A nanobody against a DUF6950 domain-containing protein

The target is a DUF6950 domain-containing protein from Gammaproteobacteria, and the sequence used may be one domain of it: MKRKNDWPTELANFLLKTRKTPFKWGENDCCLFAANAILAMGGKDVAKDVRGHYTTAIGARRIMKSLGAANVVELLTQRLGEPDGKLMRGAIVAVESDGQQVAGVFYHKPWALTVNDGLQGMPHESVIASWSLS

The site is largely helical and mixes charged and hydrophobic side chains. The starting binder is this nanobody: EVQLVESGGGLVQPGGSLRLSCTASGMIFRISSMGWYRQAPGNQRELAATIFSGGAPNYADSVKGRFTISRDKNTVYLQMNSLKPEDTAVYYCHLILTRRGEGTDDYWGQGTQVTVSS

Predicted structure:
């Protein structure tokens, strides 16, 4: 099973914890937030290769380029398969904000972890791709 | 199955050099990264160097400038120069594969001992 039996509770607890956890490239950042949400729901670590291997935004982009991904949608597609466009609790999302793509998770609304403002709820309209993982 | 075969370890004096190699064989789908972790007695396994599929390397601060990682197809190399006693450890080859829709899987070698002693 890709998710725990109690995954909705685990996801809610993860979001509460993330709101209180400082942003840190390579550990708790806008790219790893979605992978960490998948882990919290009982899935595999889909970012095992990159976790802890960069400390800056520039380092993160260098690694993504080296992995053959031009953007977050391409990187998530490599890891999760083709997006299905379904928005439901526990779906992984790619959101666009201020010309940047970031990864997130849907829980009543899209959530993304931002550099300056921490965990933020995003408008539904900002979602450019989604993976229901069901 | 995926198998990793390491070689190149041994005993060397401080200031010396060693070259480790590791070859991956079996069902090799898409390599995301290959690299080397090391573990000294009583310590946790720690990163030494990783090379990503497009050639970008990442080094631990303790080895920068002394170690060079490189890859040729399914074989990763670690050139270790200016070796110090604190580099003494078992060095483990690490392979991460990706499959579309399956996430990532990782594989570890059996380890090769590097001993730096005078």
């Amino acid at each position: 099973m890709k998710r725990k039996n109690d995954w909705p509770t685990e996801l809610a607890n993860f979001l509460l914890k993330t709101r209180k956890t400082p942003f840190k490239w390579g550990e708790n950042d806008c790219c790893l937030f979605a992978a960490n949400a998948i882990l919290a729901m009982g899935g595999k670590d889909v970012a095992k290769d990159v976790r802890g291997h960069y400390t800056t935004a520039i380092g993160a982009r260098r690694i993504m380029k080296s992995l053959g991904a031009a953007n977050v949608v391409e990187l998530l597609t490599q890891r999760l398969g083709e997006p299905d466009g379904k928005l439901m609790r526990g779906a992984i999302v790619a959101v666009e904000s201020d010309g940047q793509q970031v990864a997130g998770v849907f829980y009543h609304k899209p959530w993304a972890l931002t550099v300056n403002d921490g965990l933020q709820g995003m408008p539904h309209e900002s979602v450019i791709a989604s993976w229901s993982l069901s | 199955e995926v198998q990793l075969v390491e070689s190149g370890g041994g005993l060397v004096q401080p200031g010396g050099s060693l070259r480790l190699s590791c070859t991956a064989s079996g069902m090799i789908f898409r390599i995301s990264s290959m690299g080397w972790y090391r573990q000294a007695p009583g310590n946790q396994r720690e990163l030494a160097a990783t090379i990503f599929s497009g050639g970008a390397p990442n080094y631990a601060d303790s080895v920068k400038g002394r170690f060079t990682i490189s890859r040729d197809k399914n074989t990763v190399y670690l050139q270790m120069n200016s070796l110090k006693p604190e580099d003494t450890a078992v060095y483990y080859c690490h392979l991460i594969l990706t499959r579309r829709g399956e996430g990532t899987d990782d594989y570890w070698g059996q380890g090769t001992q590097v001993t730096v002693s005078s």

Numbering is sequential along each chain. All structures and binding effects here are computed predictions, not measurements. Each variant makes replacements in the binder, starting from the best design so far, and is dropped unless said to be kept.

The first variant combines p.Ile96Gln, p.Glu102Tyr and p.Thr104Glu in CDR3. Ile96 rests against target Lys48 and Asp49, and Glu102 grazes target Lys44 and Arg79. Thr104 contacts target Val46 and Arg79 and hydrogen-bonds to the Asp45 backbone. Under these replacements, predicted affinity moves sharply downward. No reliable pose emerges, and no single replacement can be blamed.

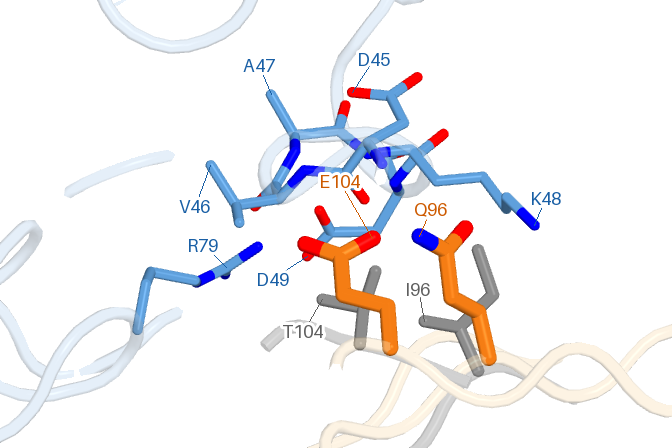
Replacements p.Thr104Glu and p.Ile96Gln are overlaid on the earlier pose near target Val46, Lys48 and Arg79, with old side chains gray, new ones orange and target residues blue. Each close-up shows one of several predicted models, with close polar atoms joined by dashes; the text goes by what most predictions agree on, which may be fewer bonds.

Next, p.Ile96Leu alone changes the residue lying against target Lys48 and Asp49. In simulations, this variant is predicted to bind far less favorably than the best design so far. Its placement is uncertain. Leucine is also hydrophobic, so isoleucine's branched shape probably matters.

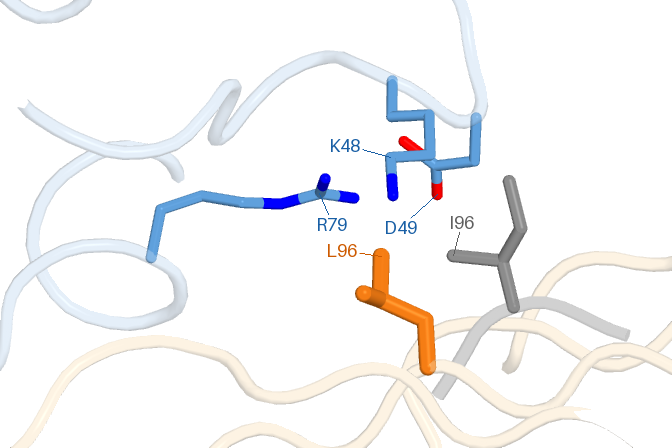
Replacement p.Ile96Leu appears with target Lys48, Asp49 and Arg79.

In CDR3, p.Gly101Asn replaces a glycine that only skims target residues Gln78 to Gly81. The thing to know is that it greatly weakens the predicted interaction. No dependable pose results, perhaps because the loop needs glycine's backbone freedom.

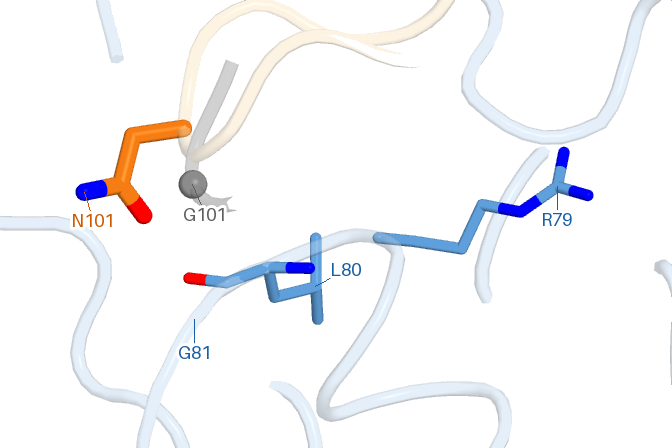
Replacement p.Gly101Asn appears with target Arg79, Leu80 and Gly81.

Another variant pairs p.Ser53Leu in CDR2 with p.Arg100Met in CDR3. Ser53 hydrogen-bonds to the backbone of target Ser66, and Arg100 forms a salt bridge with target Glu82. Status: predicted affinity is much diminished. The pose is unresolved, and neither new side chain could supply the old polar bond.

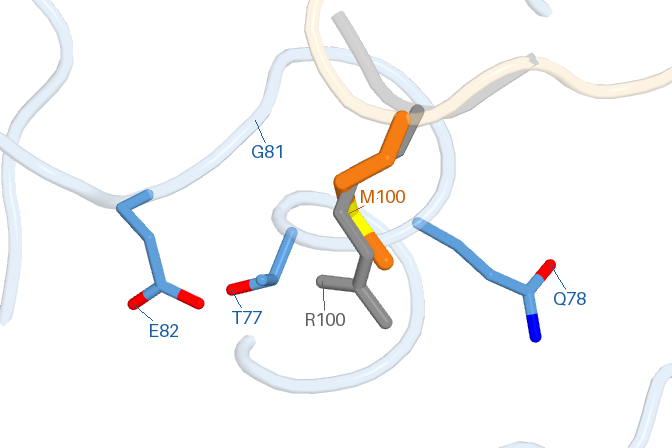
Replacement p.Arg100Met is drawn with target Gln78 and Glu82.

Replacements p.Phe52Tyr, p.Ile96Thr and p.Arg100Pro come together. Phe52 in CDR2 lies against target Asp49, His53 and Ile63, Ile96 meets target Lys48 and Asp49, and Arg100 pairs with target Glu82. The expectation from modelling is much weaker binding. Without a trustworthy pose, the cause stays open.

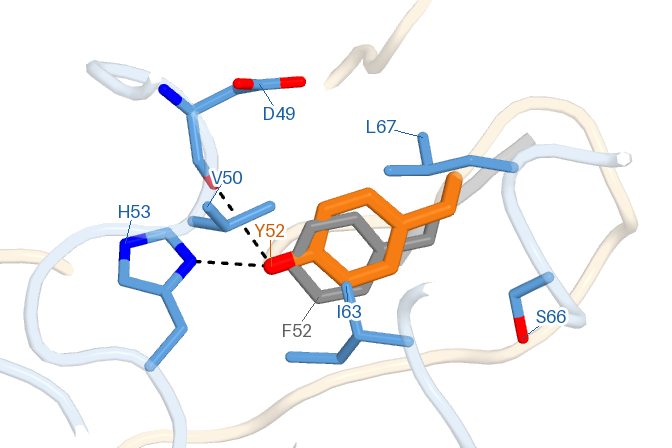
Replacement p.Phe52Tyr is drawn with target Asp49, His53 and Ile63.

On its own, p.Arg100Leu replaces the partner of target Glu82. What happens to predicted binding is that it goes down steeply. No clear pose remains. All the replacements tried here remove the positive charge, suggesting that the starting design relies on this salt bridge.

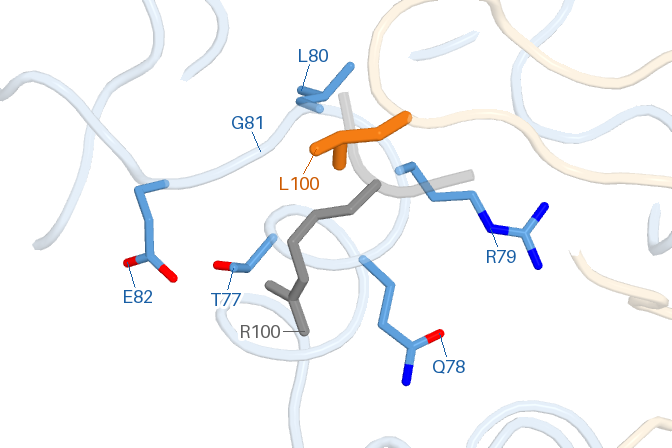
Replacement p.Arg100Leu appears with target Gln78, Gly81 and Glu82.

The next pair is p.Thr50Ile in CDR2 and p.Asp106Ile in CDR3. Thr50 touches and hydrogen-bonds to target His53, while Asp106 forms a salt bridge with target Lys48. Under this pair, computed affinity falls heavily. The binder cannot be placed reliably, and either lost polar bond could be responsible.

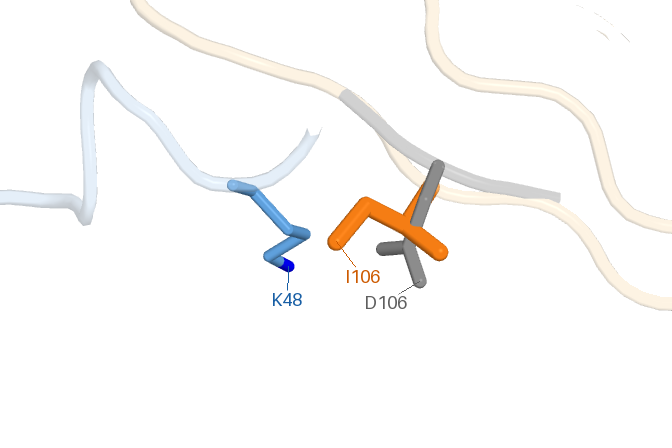
Replacement p.Asp106Ile is overlaid on the earlier pose beside target Lys48.

Within CDR2, p.Thr50His, p.Gly54Asn and p.Ala56Tyr are combined. Thr50 bonds to target His53, and the Gly54 and Ala56 backbones hydrogen-bond to target Ser66. In the modelled complex, this variant binds far less favorably than the best design so far. It has no settled pose, possibly because larger side chains crowd a close approach.

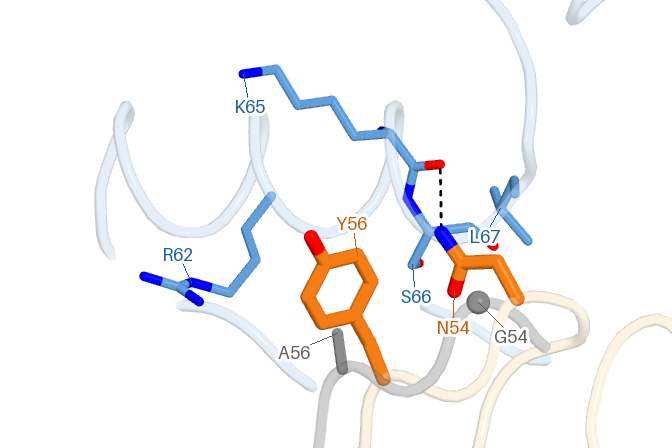
Replacements p.Gly54Asn and p.Ala56Tyr appear with target Arg62 and Ser66.

In CDR1, p.Ser32Phe accompanies p.Ser33Thr. Ser32 hydrogen-bonds to target Asp49, which Ser33 scarcely reaches. The thing to know is that the modelled interaction weakens greatly. The pose is undetermined, but a bulky ring plausibly makes a poor substitute for a hydroxyl beside a carboxylate.

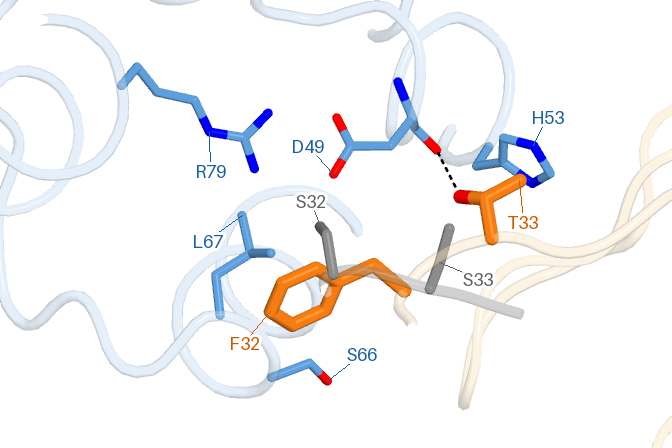
Replacements p.Ser32Phe and p.Ser33Thr appear with target Asp49, His53 and Leu67.

With p.Gly101Tyr, the change is again at the glycine skirting target Gln78 to Gly81. Status: predicted affinity is greatly reduced. No credible pose appears. Asparagine and tyrosine fare alike, which supports a need for glycine's flexibility or small size.

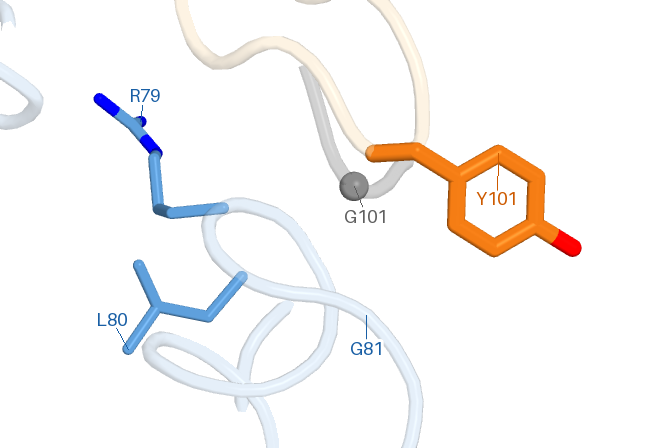
Replacement p.Gly101Tyr is overlaid on the earlier pose near target Arg79, Leu80 and Gly81.

Replacements p.Gly54Ala and p.Asp106Phe alter the binder's partners for target Ser66 and Lys48, respectively. The expectation is that binding weakens severely. The complex is poorly defined. Each position has featured in an earlier loss, so either the lost glycine or the lost charge may matter.

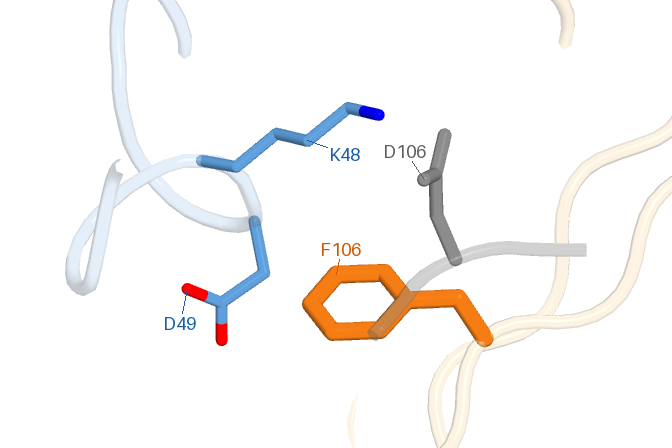
Replacement p.Asp106Phe is drawn with target Lys48 and Asp49.

In CDR3, p.Glu102Leu joins p.Thr104Val. Glu102 brushes target Lys44 and Arg79, while Thr104 bonds to the backbone of target Asp45 and contacts Val46 and Arg79. Predicted binding goes up, and both replacements are kept. Val104 retains the Val46 and Arg79 contacts without the hydrogen bond, Leu102 only grazes Arg79, and binder Phe52 gains contact with target Leu67. Valine has threonine's shape and may better suit this partly nonpolar patch, though removing the charge at 102 could also contribute.

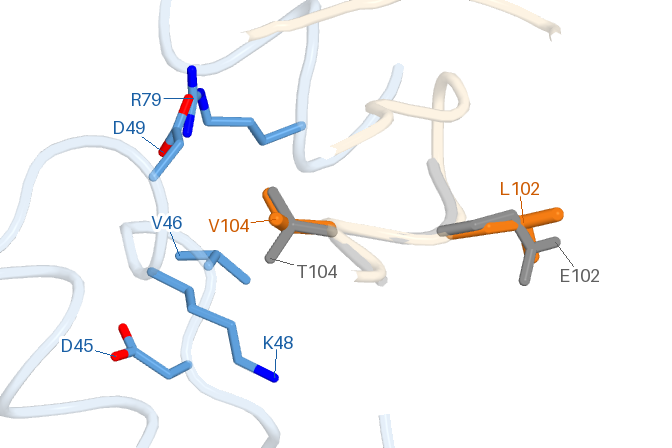
Replacements p.Thr104Val and p.Glu102Leu appear with target Asp45, Val46 and Arg79.

Next come p.Ser32Asn and p.Thr98Leu. Ser32 bonds to target Asp49, and Thr98 in CDR3 leans on target Arg79. Under this pair, predicted affinity moves far downward. There is no reliable pose to explain why.

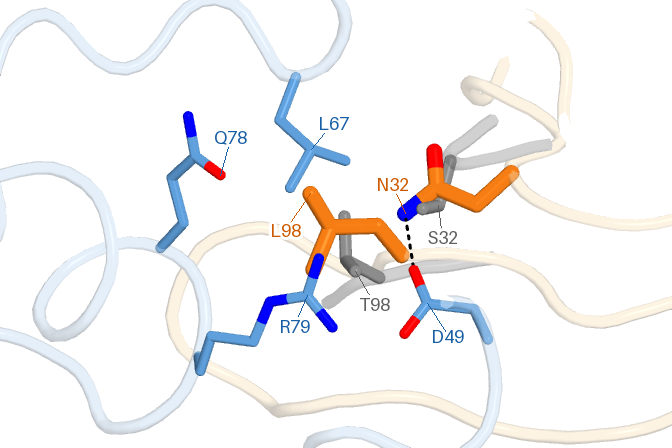
Replacements p.Ser32Asn and p.Thr98Leu appear with target Asp49, Leu67, Gln78 and Arg79.

The same p.Ser32Asn and p.Thr98Leu, at positions facing target Asp49 and Arg79, are now joined by p.Ala56Leu. Ala56 touches target Arg62, and its backbone bonds to target Ser66. In simulations, this variant is predicted to bind more favorably than the best design so far, and all three replacements are kept.

Leu56 gives up the backbone bond but lies across target Arg62, Ile63 and Ser66. Asn32 keeps the Asp49 hydrogen bond and reaches target Leu67, Leu98 meets target Gln78, and binder Leu102 gains a backbone hydrogen bond with target Arg79. Only p.Ala56Leu separates this variant from the previous one, so it makes the difference in this background, probably by covering more of the target helix. Whether the other two help is unknown.

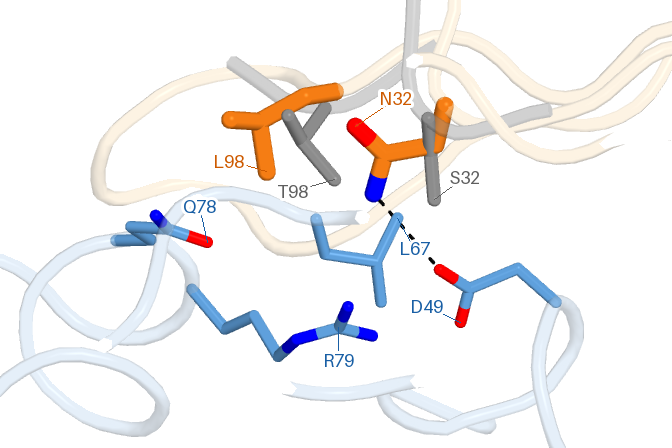
Replacements p.Ser32Asn and p.Thr98Leu are drawn in this variant with target Asp49, Leu67, Gln78 and Arg79.

In CDR3, p.Gly103Ser replaces a glycine whose backbone hydrogen-bonds to that of target Arg79. The thing to know is that it greatly weakens the predicted interaction. Ser103 merely brushes target Lys44, and both it and Leu102 lose their backbone bonds to Arg79. Leu102 instead meets target Met1, Leu80 and Leu133. The loop apparently shifts, and the new hydrophobic contacts do not seem to compensate.

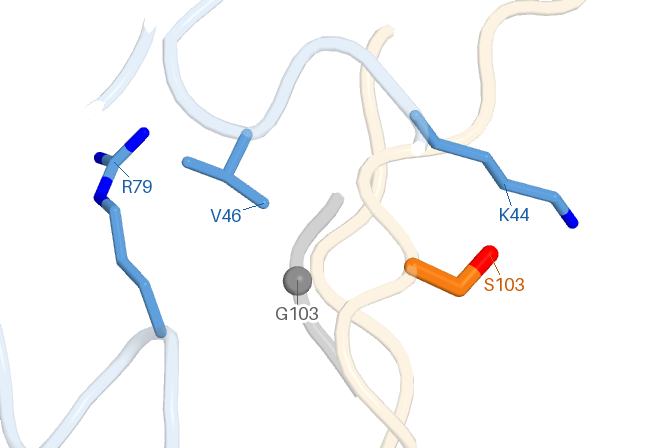
Replacement p.Gly103Ser appears with target Lys44, Val46 and Arg79.

Another variant pairs p.Phe52Met with p.Asp106Trp. Phe52 now rests on target His53 and Ile63, and Asp106 still pairs with target Lys48. Status: computed affinity is much diminished. No convincing pose forms, which may reflect the missing ring at 52, the missing charge at 106, or both.

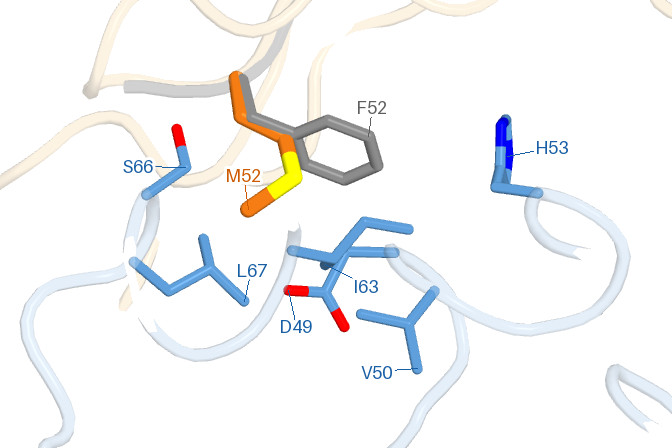
Replacement p.Phe52Met is overlaid on the earlier pose near target His53 and Ile63.

Alone, p.Gly54Leu changes the CDR2 glycine whose backbone bonds to target Ser66. The expectation is far weaker binding. The binder's position becomes uncertain, as in the variants carrying asparagine or alanine here, suggesting that this turn tolerates side chains poorly.

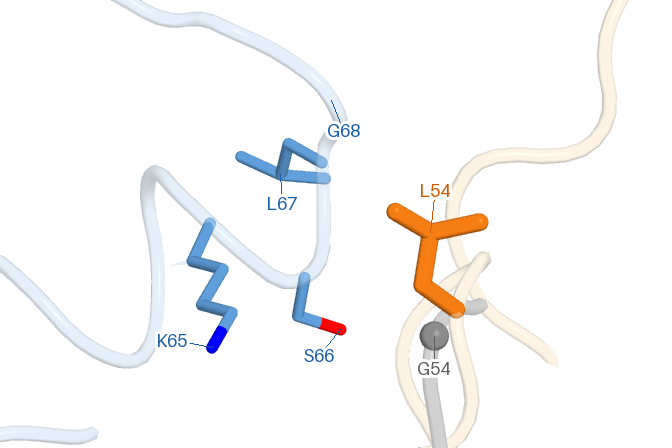
Replacement p.Gly54Leu appears with target Lys65, Ser66 and Leu67.

In CDR1, p.Phe29Ser replaces a residue with no persistent target contact. What happens to predicted binding is that it goes up, and the replacement is kept. Ser29 makes no lasting contact either, so the contacts do not explain the gain.

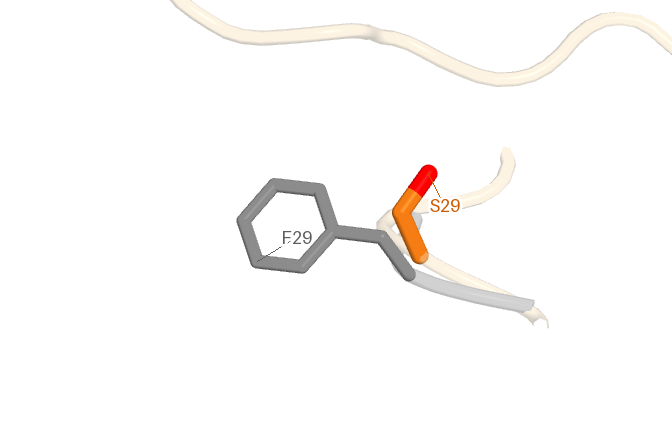
Replacement p.Phe29Ser appears with no target residue near enough to draw.

The best design overall carries p.Phe29Ser, p.Ser32Asn, p.Ala56Leu, p.Thr98Leu, p.Glu102Leu and p.Thr104Val. It is predicted to bind far better than the start, with a confidently modelled interface. Its sequence is: EVQLVESGGGLVQPGGSLRLSCTASGMISRINSMGWYRQAPGNQRELAATIFSGGLPNYADSVKGRFTISRDKNTVYLQMNSLKPEDTAVYYCHLILLRRGLGVDDYWGQGTQVTVSS

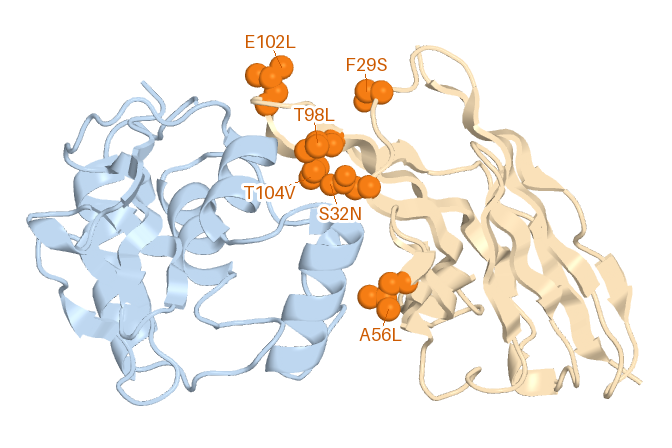
The final complex shows the target in pale blue and the binder in pale orange, with side chains that differ from the start as orange spheres.

For this target, the predictions favor hydrophobic side chains of particular shapes: binder Leu56 across target Arg62, Ile63 and Ser66, Phe52 against target His53 and Ile63, and Ile96 against target Lys48 and Asp49. Binder Leu98, Leu102 and Val104 are favored only as parts of combinations, and Val104 is not among the final model's steady contacts. The favored polar contacts are a modestly sized hydrogen-bond donor at 32 for target Asp49, an acid at 106 for target Lys48, and hydrogen bonds from binder Tyr37 and Asn58 to target His53.

The predictions also favor glycine at binder positions 54, 101 and 103, whose backbones pair with those of target Ser66, Gln78 and Arg79, respectively. They argue against adding side chains there, reshaping Ile96 or removing the charge of Arg100, although its salt bridge is absent from the final model. On the weaker evidence of combined replacements, they also discourage a bulky ring at 32 and changes to Thr50, Phe52 or Asp106.